# Nanobody side chains against a Pirellulaceae DUF4351 protein

The target is a DUF4351 domain-containing protein from Pirellulaceae, possibly a single domain of it: MFTEAVGVLEMIARNPNEKRFYDARLKMQRDEQARLDAAEAIGEARGQAIGEARGKAIGEERGALIGRVEILQSLVGDVQHSFDQLRALSTEELAEVEVLLQQRLRDRD

The starting nanobody, numbered sequentially along its chain: DVQLQASGGGSVQAGGSLRLSCVASQNISDFVRIGWYRQVPGSQRERVALIILDVERYAGSVEGRFTISRDNAKNSIYLQMNNLKPEDSAVYYCRASFGRDYWGQGTQVTVSS

Predicted starting complex, target first:
Amino acid sequence: MFTEAVGVLEMIARNPNEKRFYDARLKMQRDEQARLDAAEAIGEARGQAIGEARGKAIGEERGALIGRVEILQSLVGDVQHSFDQLRALSTEELAEVEVLLQQRLRDRD
Amino acid sequence: DVQLQASGGGSVQAGGSLRLSCVASQNISDFVRIGWYRQVPGSQRERVALIILDVERYAGSVEGRFTISRDNAKNSIYLQMNNLKPEDSAVYYCRASFGRDYWGQGTQVTVSS
Repeated sequence: MFTEAVGVLEMIARNPNEKRFYDARLKMQRDEQARLDAAEAIGEARGQAIGEARGKAIGEERGALIGRVEILQSLVGDVQHSFDQLRALSTEELAEVEVLLQQRLRDRD
Repeated sequence: DVQLQASGGGSVQAGGSLRLSCVASQNISDFVRIGWYRQVPGSQRERVALIILDVERYAGSVEGRFTISRDNAKNSIYLQMNNLKPEDSAVYYCRASFGRDYWGQGTQVTVSS
């Protein structure tokens, strides 16, 4: 099935003004600059991939931290902060909540 | 559309105490961060005391002297300030945050030596 190709075409067709600007740029590429345009496109795709990988790694660290806090809340049992509230904290703030919950768990035992 | 109303500022001698209050227009239990900041003219607003969910944080310069608390039933946040020093003189602002930040109008604290 051509789902991936359809998705890309839908993004382009979704914004007619971007298509017009894209078409105008293609017209300007009729001279000897076509090879430079291809190299630029490769560089842009590579830069996007690096940014996506970095964002994924940061998200996994935060996700693991949120998961640990959720488990600790369950074990302590006093107050259950919602996922939306935990998600709104920075990584440093989440780590502080984790330390507090670990201390509460030790003090109850 | 959350409104915060700060009060309790005033003039006091060094060594004295003040209690700041901040009343919110909605339930403060809905916020992730609630607390107090202060600002001296010409300086950046600095964090004084926060409650981040249940975690209390204090600036090192006020730890042991200031106590943050809240009363969810009254939609209020408090800052008990004991053993005040001239360097504590500032405009104090309350803050509440969950995605968006909401700030009180500030209340002036002046500590004379």

All structures and binding effects here are computed, not measured.

## CDR2 and the target's last helix

The first mutant changes valine 55 to phenylalanine in CDR2 and ranks far better than the starting design. Valine lies against the target's Glu96, Val97 and Leu100. The ring leaves Glu96, keeps the other two and reaches Leu101 and Arg104, while binder Leu53 picks up target Val97. The gain probably comes from covering more of this helix's nonpolar face. This mutant becomes the reference.

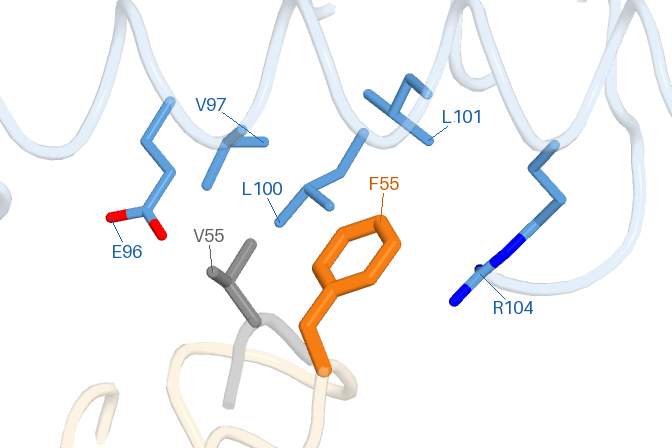
Valine 55 to phenylalanine, with the old side chain gray, the new one orange, and target Glu96, Val97, Leu100, Leu101 and Arg104 blue. Here and below, any dashes link polar atoms that lie close in one sampled model; the text goes by what most predictions agree on, which may be fewer bonds.

## The three loops together

Changing arginine 33 to tyrosine, phenylalanine 55 to alanine and phenylalanine 98 to asparagine is computed to be highly unfavorable. No reliable binding geometry emerges. In the reference, Arg33 forms a salt bridge with target Glu93 and a hydrogen bond to the Ala88 backbone, while Phe98 covers target Asp84, Gln85 and Ala88. With the Phe55 ring also removed, blame cannot be assigned.

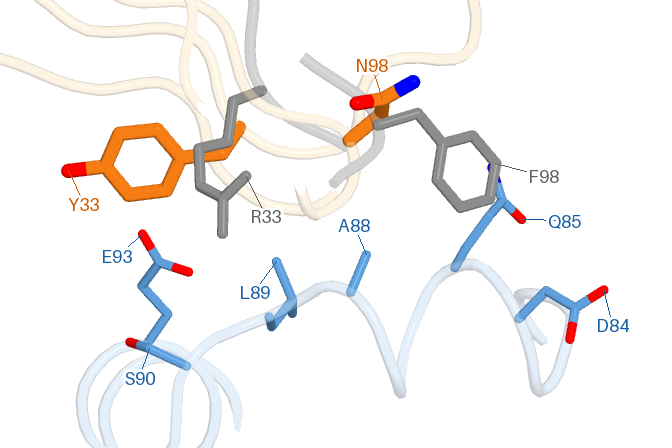
Arginine 33 to tyrosine and phenylalanine 98 to asparagine, near target Asp84, Gln85, Ala88, Leu89 and Glu93.

A mutant with valine 32 to phenylalanine, phenylalanine 55 to alanine and glycine 99 to isoleucine ranks far worse, again without a dependable pose. Val32 normally sits against target Gln85, Ala88 and Leu89, where a ring might be crowded, and Gly99 only grazes Ala88. Alanine at 55 is a shared suspect, being too short to replace the ring's packing.

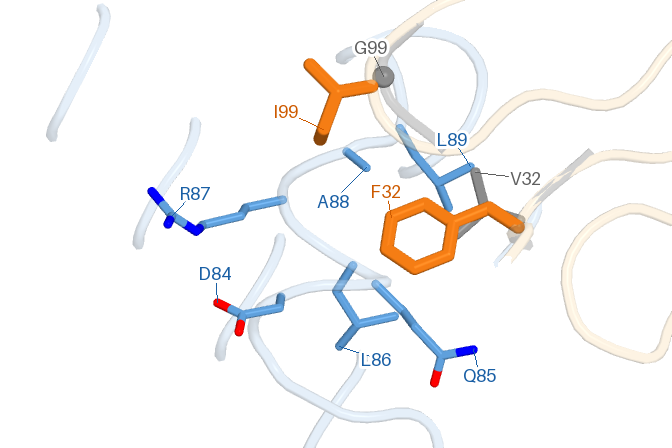
Valine 32 to phenylalanine and glycine 99 to isoleucine, laid onto the reference pose near target Gln85, Ala88 and Leu89.

Arginine 33 to leucine, serine 97 to valine and glycine 99 to tyrosine together outperform the reference in silico. Leu33 trades arginine's polar bonds for packing on target Leu89. Binder Val97 meets target Ala88, where serine had no lasting contact, and Tyr99 lies on Asp84 and Gln85.

The pose shifts: framework Arg47 pairs with target Glu96, Val32 moves from target Ala88 to His81, and Ile52 gains Glu93, while Leu53 loses Leu89 and Phe98 loses Asp84. Added packing plausibly outweighs the lost bonds, though no single change can take the credit. All three carry forward in the new reference.

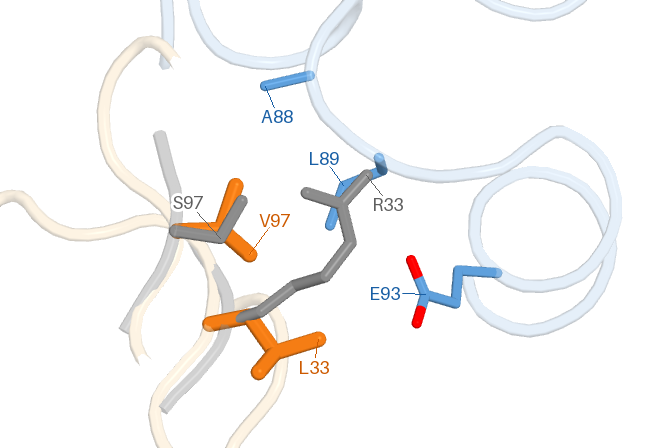
Arginine 33 to leucine and serine 97 to valine near target Ala88, Leu89 and Glu93, with the old binder laid onto the new pose.

## Around target His81, Gln85 and Leu100

Aspartate 30 to asparagine in CDR1 ranks about level with the reference, which stays. Both residues make a backbone hydrogen bond to target Gln85, so the charge seems to matter little.

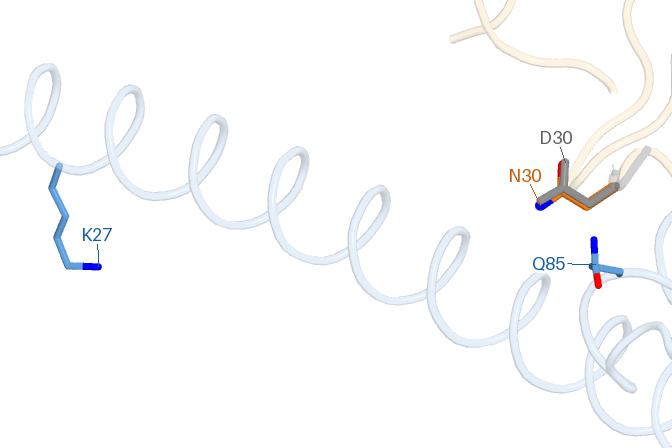
Aspartate 30 to asparagine, with target Lys27 and Gln85.

The combination of phenylalanine 55 to aspartate, arginine 57 to phenylalanine and phenylalanine 98 to methionine underperforms badly in silico. The complex cannot be placed with confidence. Aspartate would bring a charge to target Leu100 and Leu101, and Phe57 cannot keep arginine's salt bridge to target Glu96. Both look costlier than replacing Phe98, which now only brushes the target.

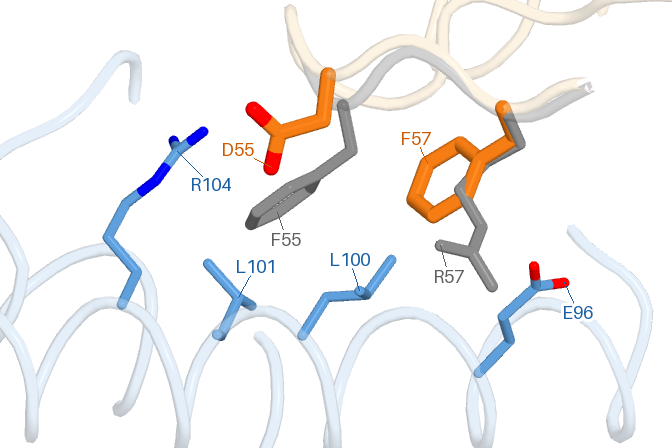
Phenylalanine 55 to aspartate and arginine 57 to phenylalanine, laid onto the reference pose near target Glu96, Leu100, Leu101 and Arg104.

With aspartate 30 to tryptophan, leucine 53 to isoleucine and phenylalanine 55 to tryptophan, the mutant ranks far worse. Trp30 loses the backbone bond to target Gln85. Ile53 keeps target His81 and Val97 but drops Gln73 and Leu86, perhaps because it branches closer to the backbone. Trp55 meets the same residues as phenylalanine, so its bulk adds no partner, and new packing elsewhere does not compensate.

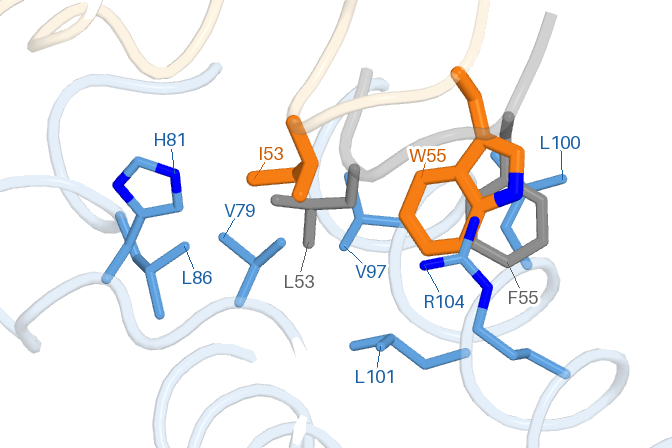
Leucine 53 to isoleucine and phenylalanine 55 to tryptophan, among target His81, Leu86, Val97, Leu100, Leu101 and Arg104.

Aspartate 30 to leucine, phenylalanine 31 to asparagine and phenylalanine 55 to leucine are jointly computed to be very unfavorable. Yet position 30 retains its backbone bond, 31 still skims target His81, and Leu55 still meets Leu100, Leu101 and Arg104. The pose shifts and Leu53 loses target Gln73, but the contacts hardly explain so large a drop.

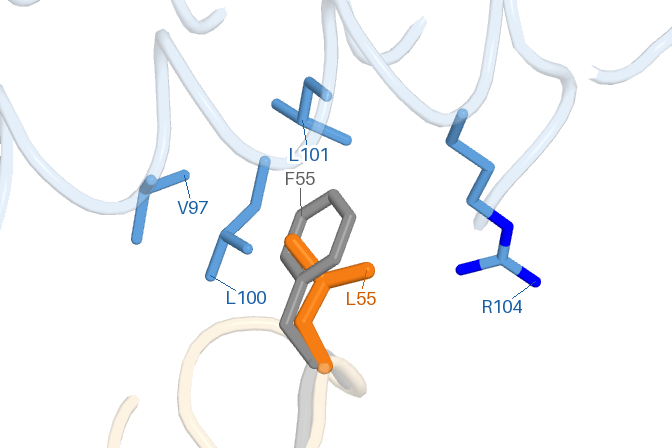
Phenylalanine 55 to leucine near target Val97, Leu100, Leu101 and Arg104, with the old binder laid onto the new pose.

Leucine 53 to methionine is computed to be roughly neutral. The flexible chain keeps target Gln73, His81, Leu86 and Val97 and extends to Val69. Either nonpolar residue appears to fit, and the reference keeps leucine.

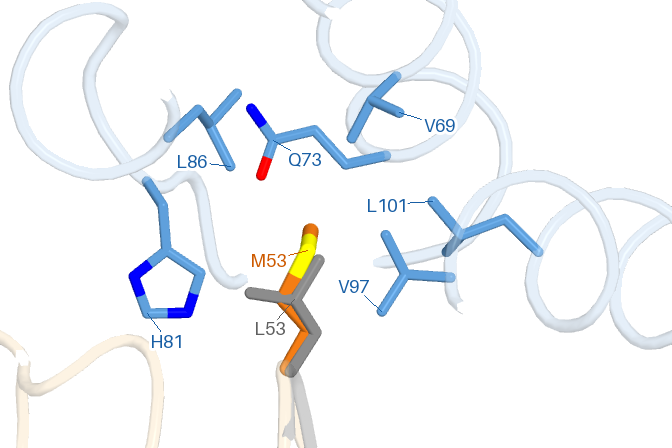
Leucine 53 to methionine, among target Val69, Gln73, His81, Leu86, Val97 and Leu101.

Valine 32 to proline also leaves the ranking essentially unchanged and is not kept. Similarly compact, proline rests on the same target His81, Gln85 and Leu89. The backbone bond from binder Asp30 switches from Gln85 to His81.

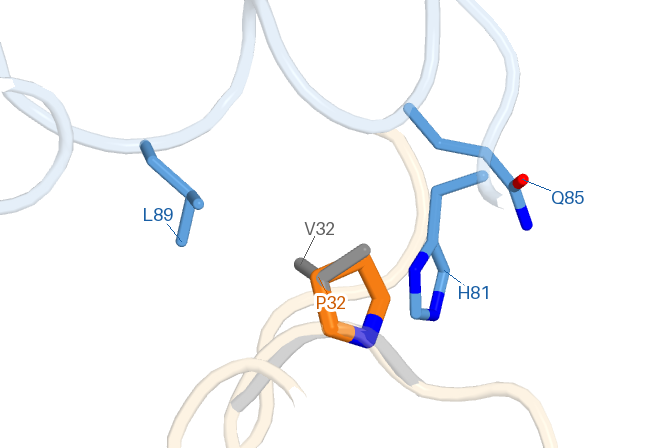
Valine 32 to proline, against target His81, Gln85 and Leu89.

## The nonpolar surface from target Leu86 to Leu101

A mutant carrying isoleucine 52 to valine, leucine 53 to tyrosine and valine 97 to threonine ranks worse. Ile52 packs against target Leu89, Glu93 and Val97, whereas the shorter valine only just reaches Val97. Tyr53 hydrogen-bonds to target Gln73 and adds Val79 and Leu101, but loses Leu86. Thr97 keeps Ala88 and adds Leu89. Thinner packing at 52 may outweigh these gains.

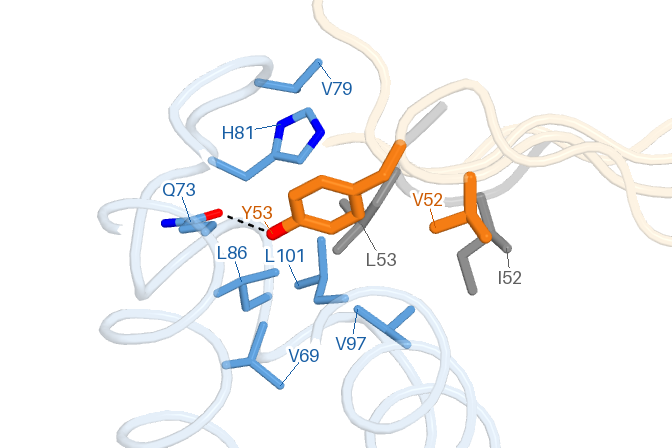
Leucine 53 to tyrosine and isoleucine 52 to valine, near target Gln73, Val79, His81, Leu86, Val97 and Leu101.

Leucine 33 to phenylalanine, phenylalanine 55 to leucine and arginine 100 to asparagine together underperform by a wide margin in silico. No trustworthy pose remains. Binder Arg100 has little contact to lose, so crowding by Phe33 at target Leu89 or the missing ring at 55 seems the likelier cause.

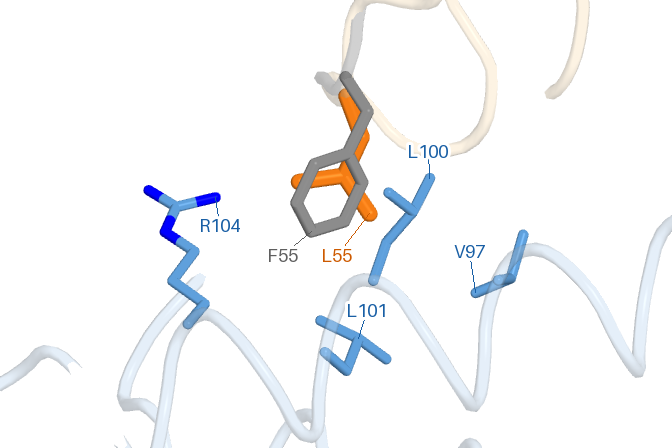
Phenylalanine 55 to leucine, with target Val97, Leu100, Leu101 and Arg104.

Changing valine 32 to leucine, valine 97 to leucine and phenylalanine 98 to serine is computed to be unfavorable. Leu32 keeps valine's partners, Leu97 adds target Leu89 to Ala88, and Ser98 stays as peripheral as phenylalanine. Binder Asp30 loses its bond to target Gln85. The larger leucines may fit less comfortably, but the contacts do not settle it.

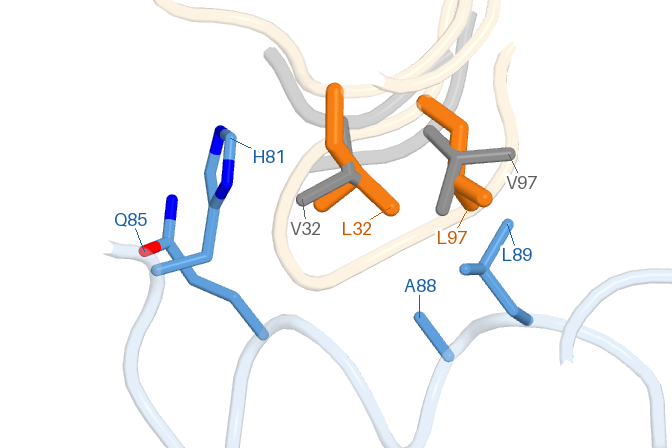
Valine 32 and valine 97 each to leucine, beside target His81, Gln85, Ala88 and Leu89.

The mutant with leucine 53 to glutamine, phenylalanine 55 to methionine and tyrosine 99 to phenylalanine underperforms in silico. Gln53 hydrogen-bonds to target Gln73 and makes a backbone bond with Arg104, but leaves His81 and Leu86. Met55 loses target Leu101, and binder Arg57 loses its salt bridge to Glu96. Phe99 packs as tyrosine does, which suggests the cost lies in CDR2.

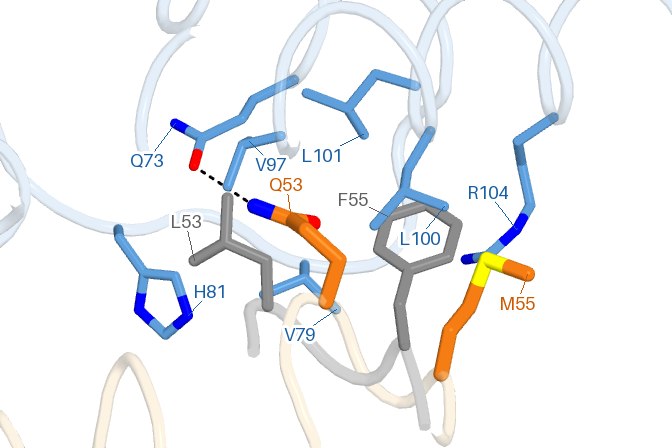
Leucine 53 to glutamine and phenylalanine 55 to methionine, near target Gln73, His81, Val97, Leu100, Leu101 and Arg104.

## CDR3 and the interface rim

Isoleucine 52 to alanine, tyrosine 99 to aspartate and arginine 100 to isoleucine give a mutant that ranks far worse. Ala52 gives up nearly all of isoleucine's packing. Asp99 withdraws from target Asp84 and Gln85, possibly repelled by the like charge, and Ile100 makes no stable contact. The losses at 52 and 99 are both plausible causes.

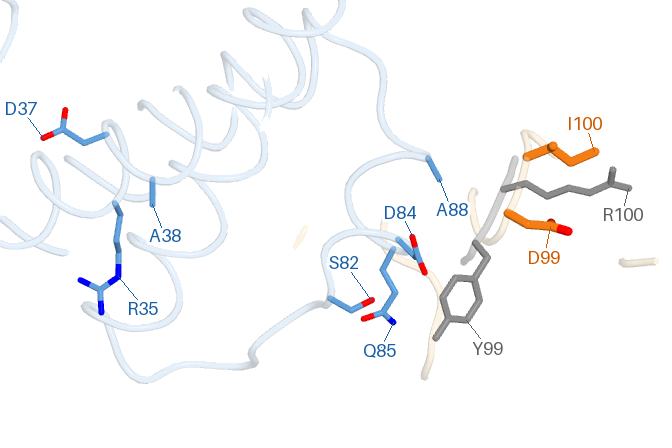
Tyrosine 99 to aspartate and arginine 100 to isoleucine, near target Arg35, Asp84, Gln85 and Ala88.

Aspartate 54 to glycine in CDR2 performs about the same in silico and is not adopted. Aspartate only grazes target Val79 and Arg104 in this pose, so its side chain seems dispensable, even though binder Leu53 also loses target His81.

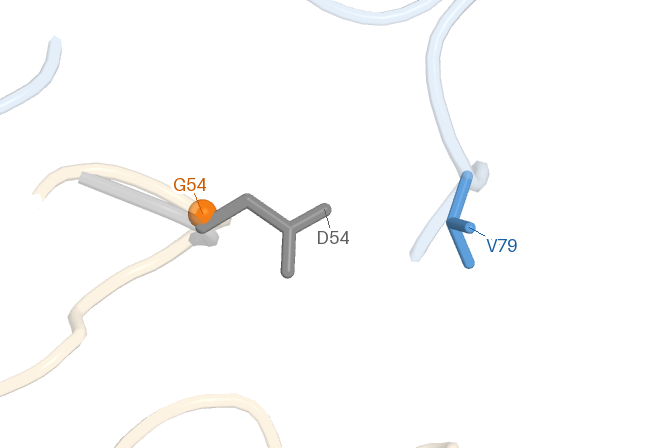
Aspartate 54 to glycine, beside target Val79.

Arginine 100 to glycine likewise ranks on a par with the reference, which stands. Either residue makes only glancing contact with target Ala88. Binder Asp30 loses its Gln85 bond and Leu53 loses target Leu86 without an evident penalty, so neither contact seems decisive alone.

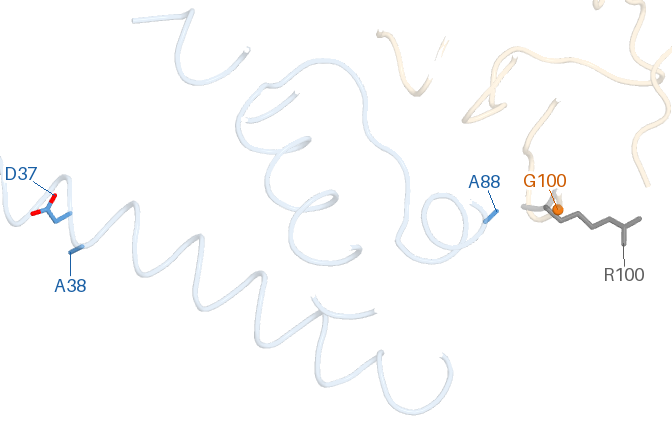
Arginine 100 to glycine, with target Asp37, Ala38 and Ala88.

## What the predictions favor

The best design combines Leu33, Phe55, Val97 and Tyr99. It ranks far better than the start, with a confidently predicted interface.

Its sequence: DVQLQASGGGSVQAGGSLRLSCVASQNISDFVLIGWYRQVPGSQRERVALIILDFERYAGSVEGRFTISRDNAKNSIYLQMNNLKPEDSAVYYCRAVFYRDYWGQGTQVTVSS

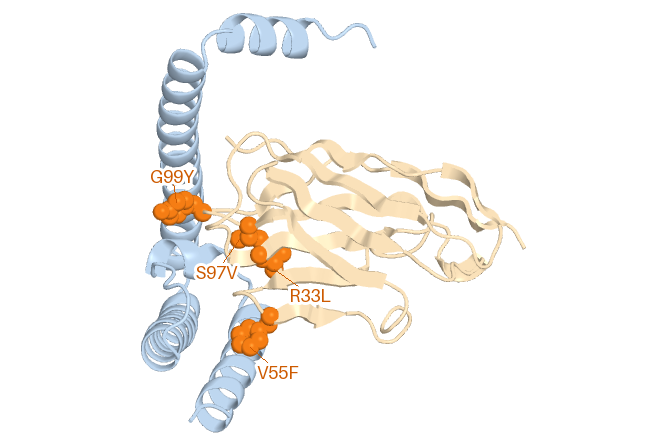
The final complex, with the target pale blue, the binder pale orange and side chains that differ from the start as orange spheres.

The predictions most clearly favor phenylalanine at binder position 55, over target Leu100, Leu101 and Arg104. It is the only individually isolated gain, and every mutant replacing it ranks worse, though always alongside other changes. Nearby, they favor isoleucine at 52 against target Leu89, Glu93 and Val97, and leucine or methionine at 53, reaching Gln73, His81 and Leu86.

The target's surface from His81 to Leu89 suits compact valine or proline at binder position 32, plus Leu33, Val97 and an aromatic ring at 99, the last three supported as a group. Binder Arg47 and Arg57 pair with target Glu96, and Arg95 with Glu93. Positions 54 and 100 tolerate glycine, and 30 needs no charge.

The predictions discourage shortening 52, removing the ring at 55, and placing acidic residues at 55 or 99. Extra bulk at 32 or 33 and polar residues at 53 appear only in mutants that rank worse, even where the polar residues add hydrogen bonds.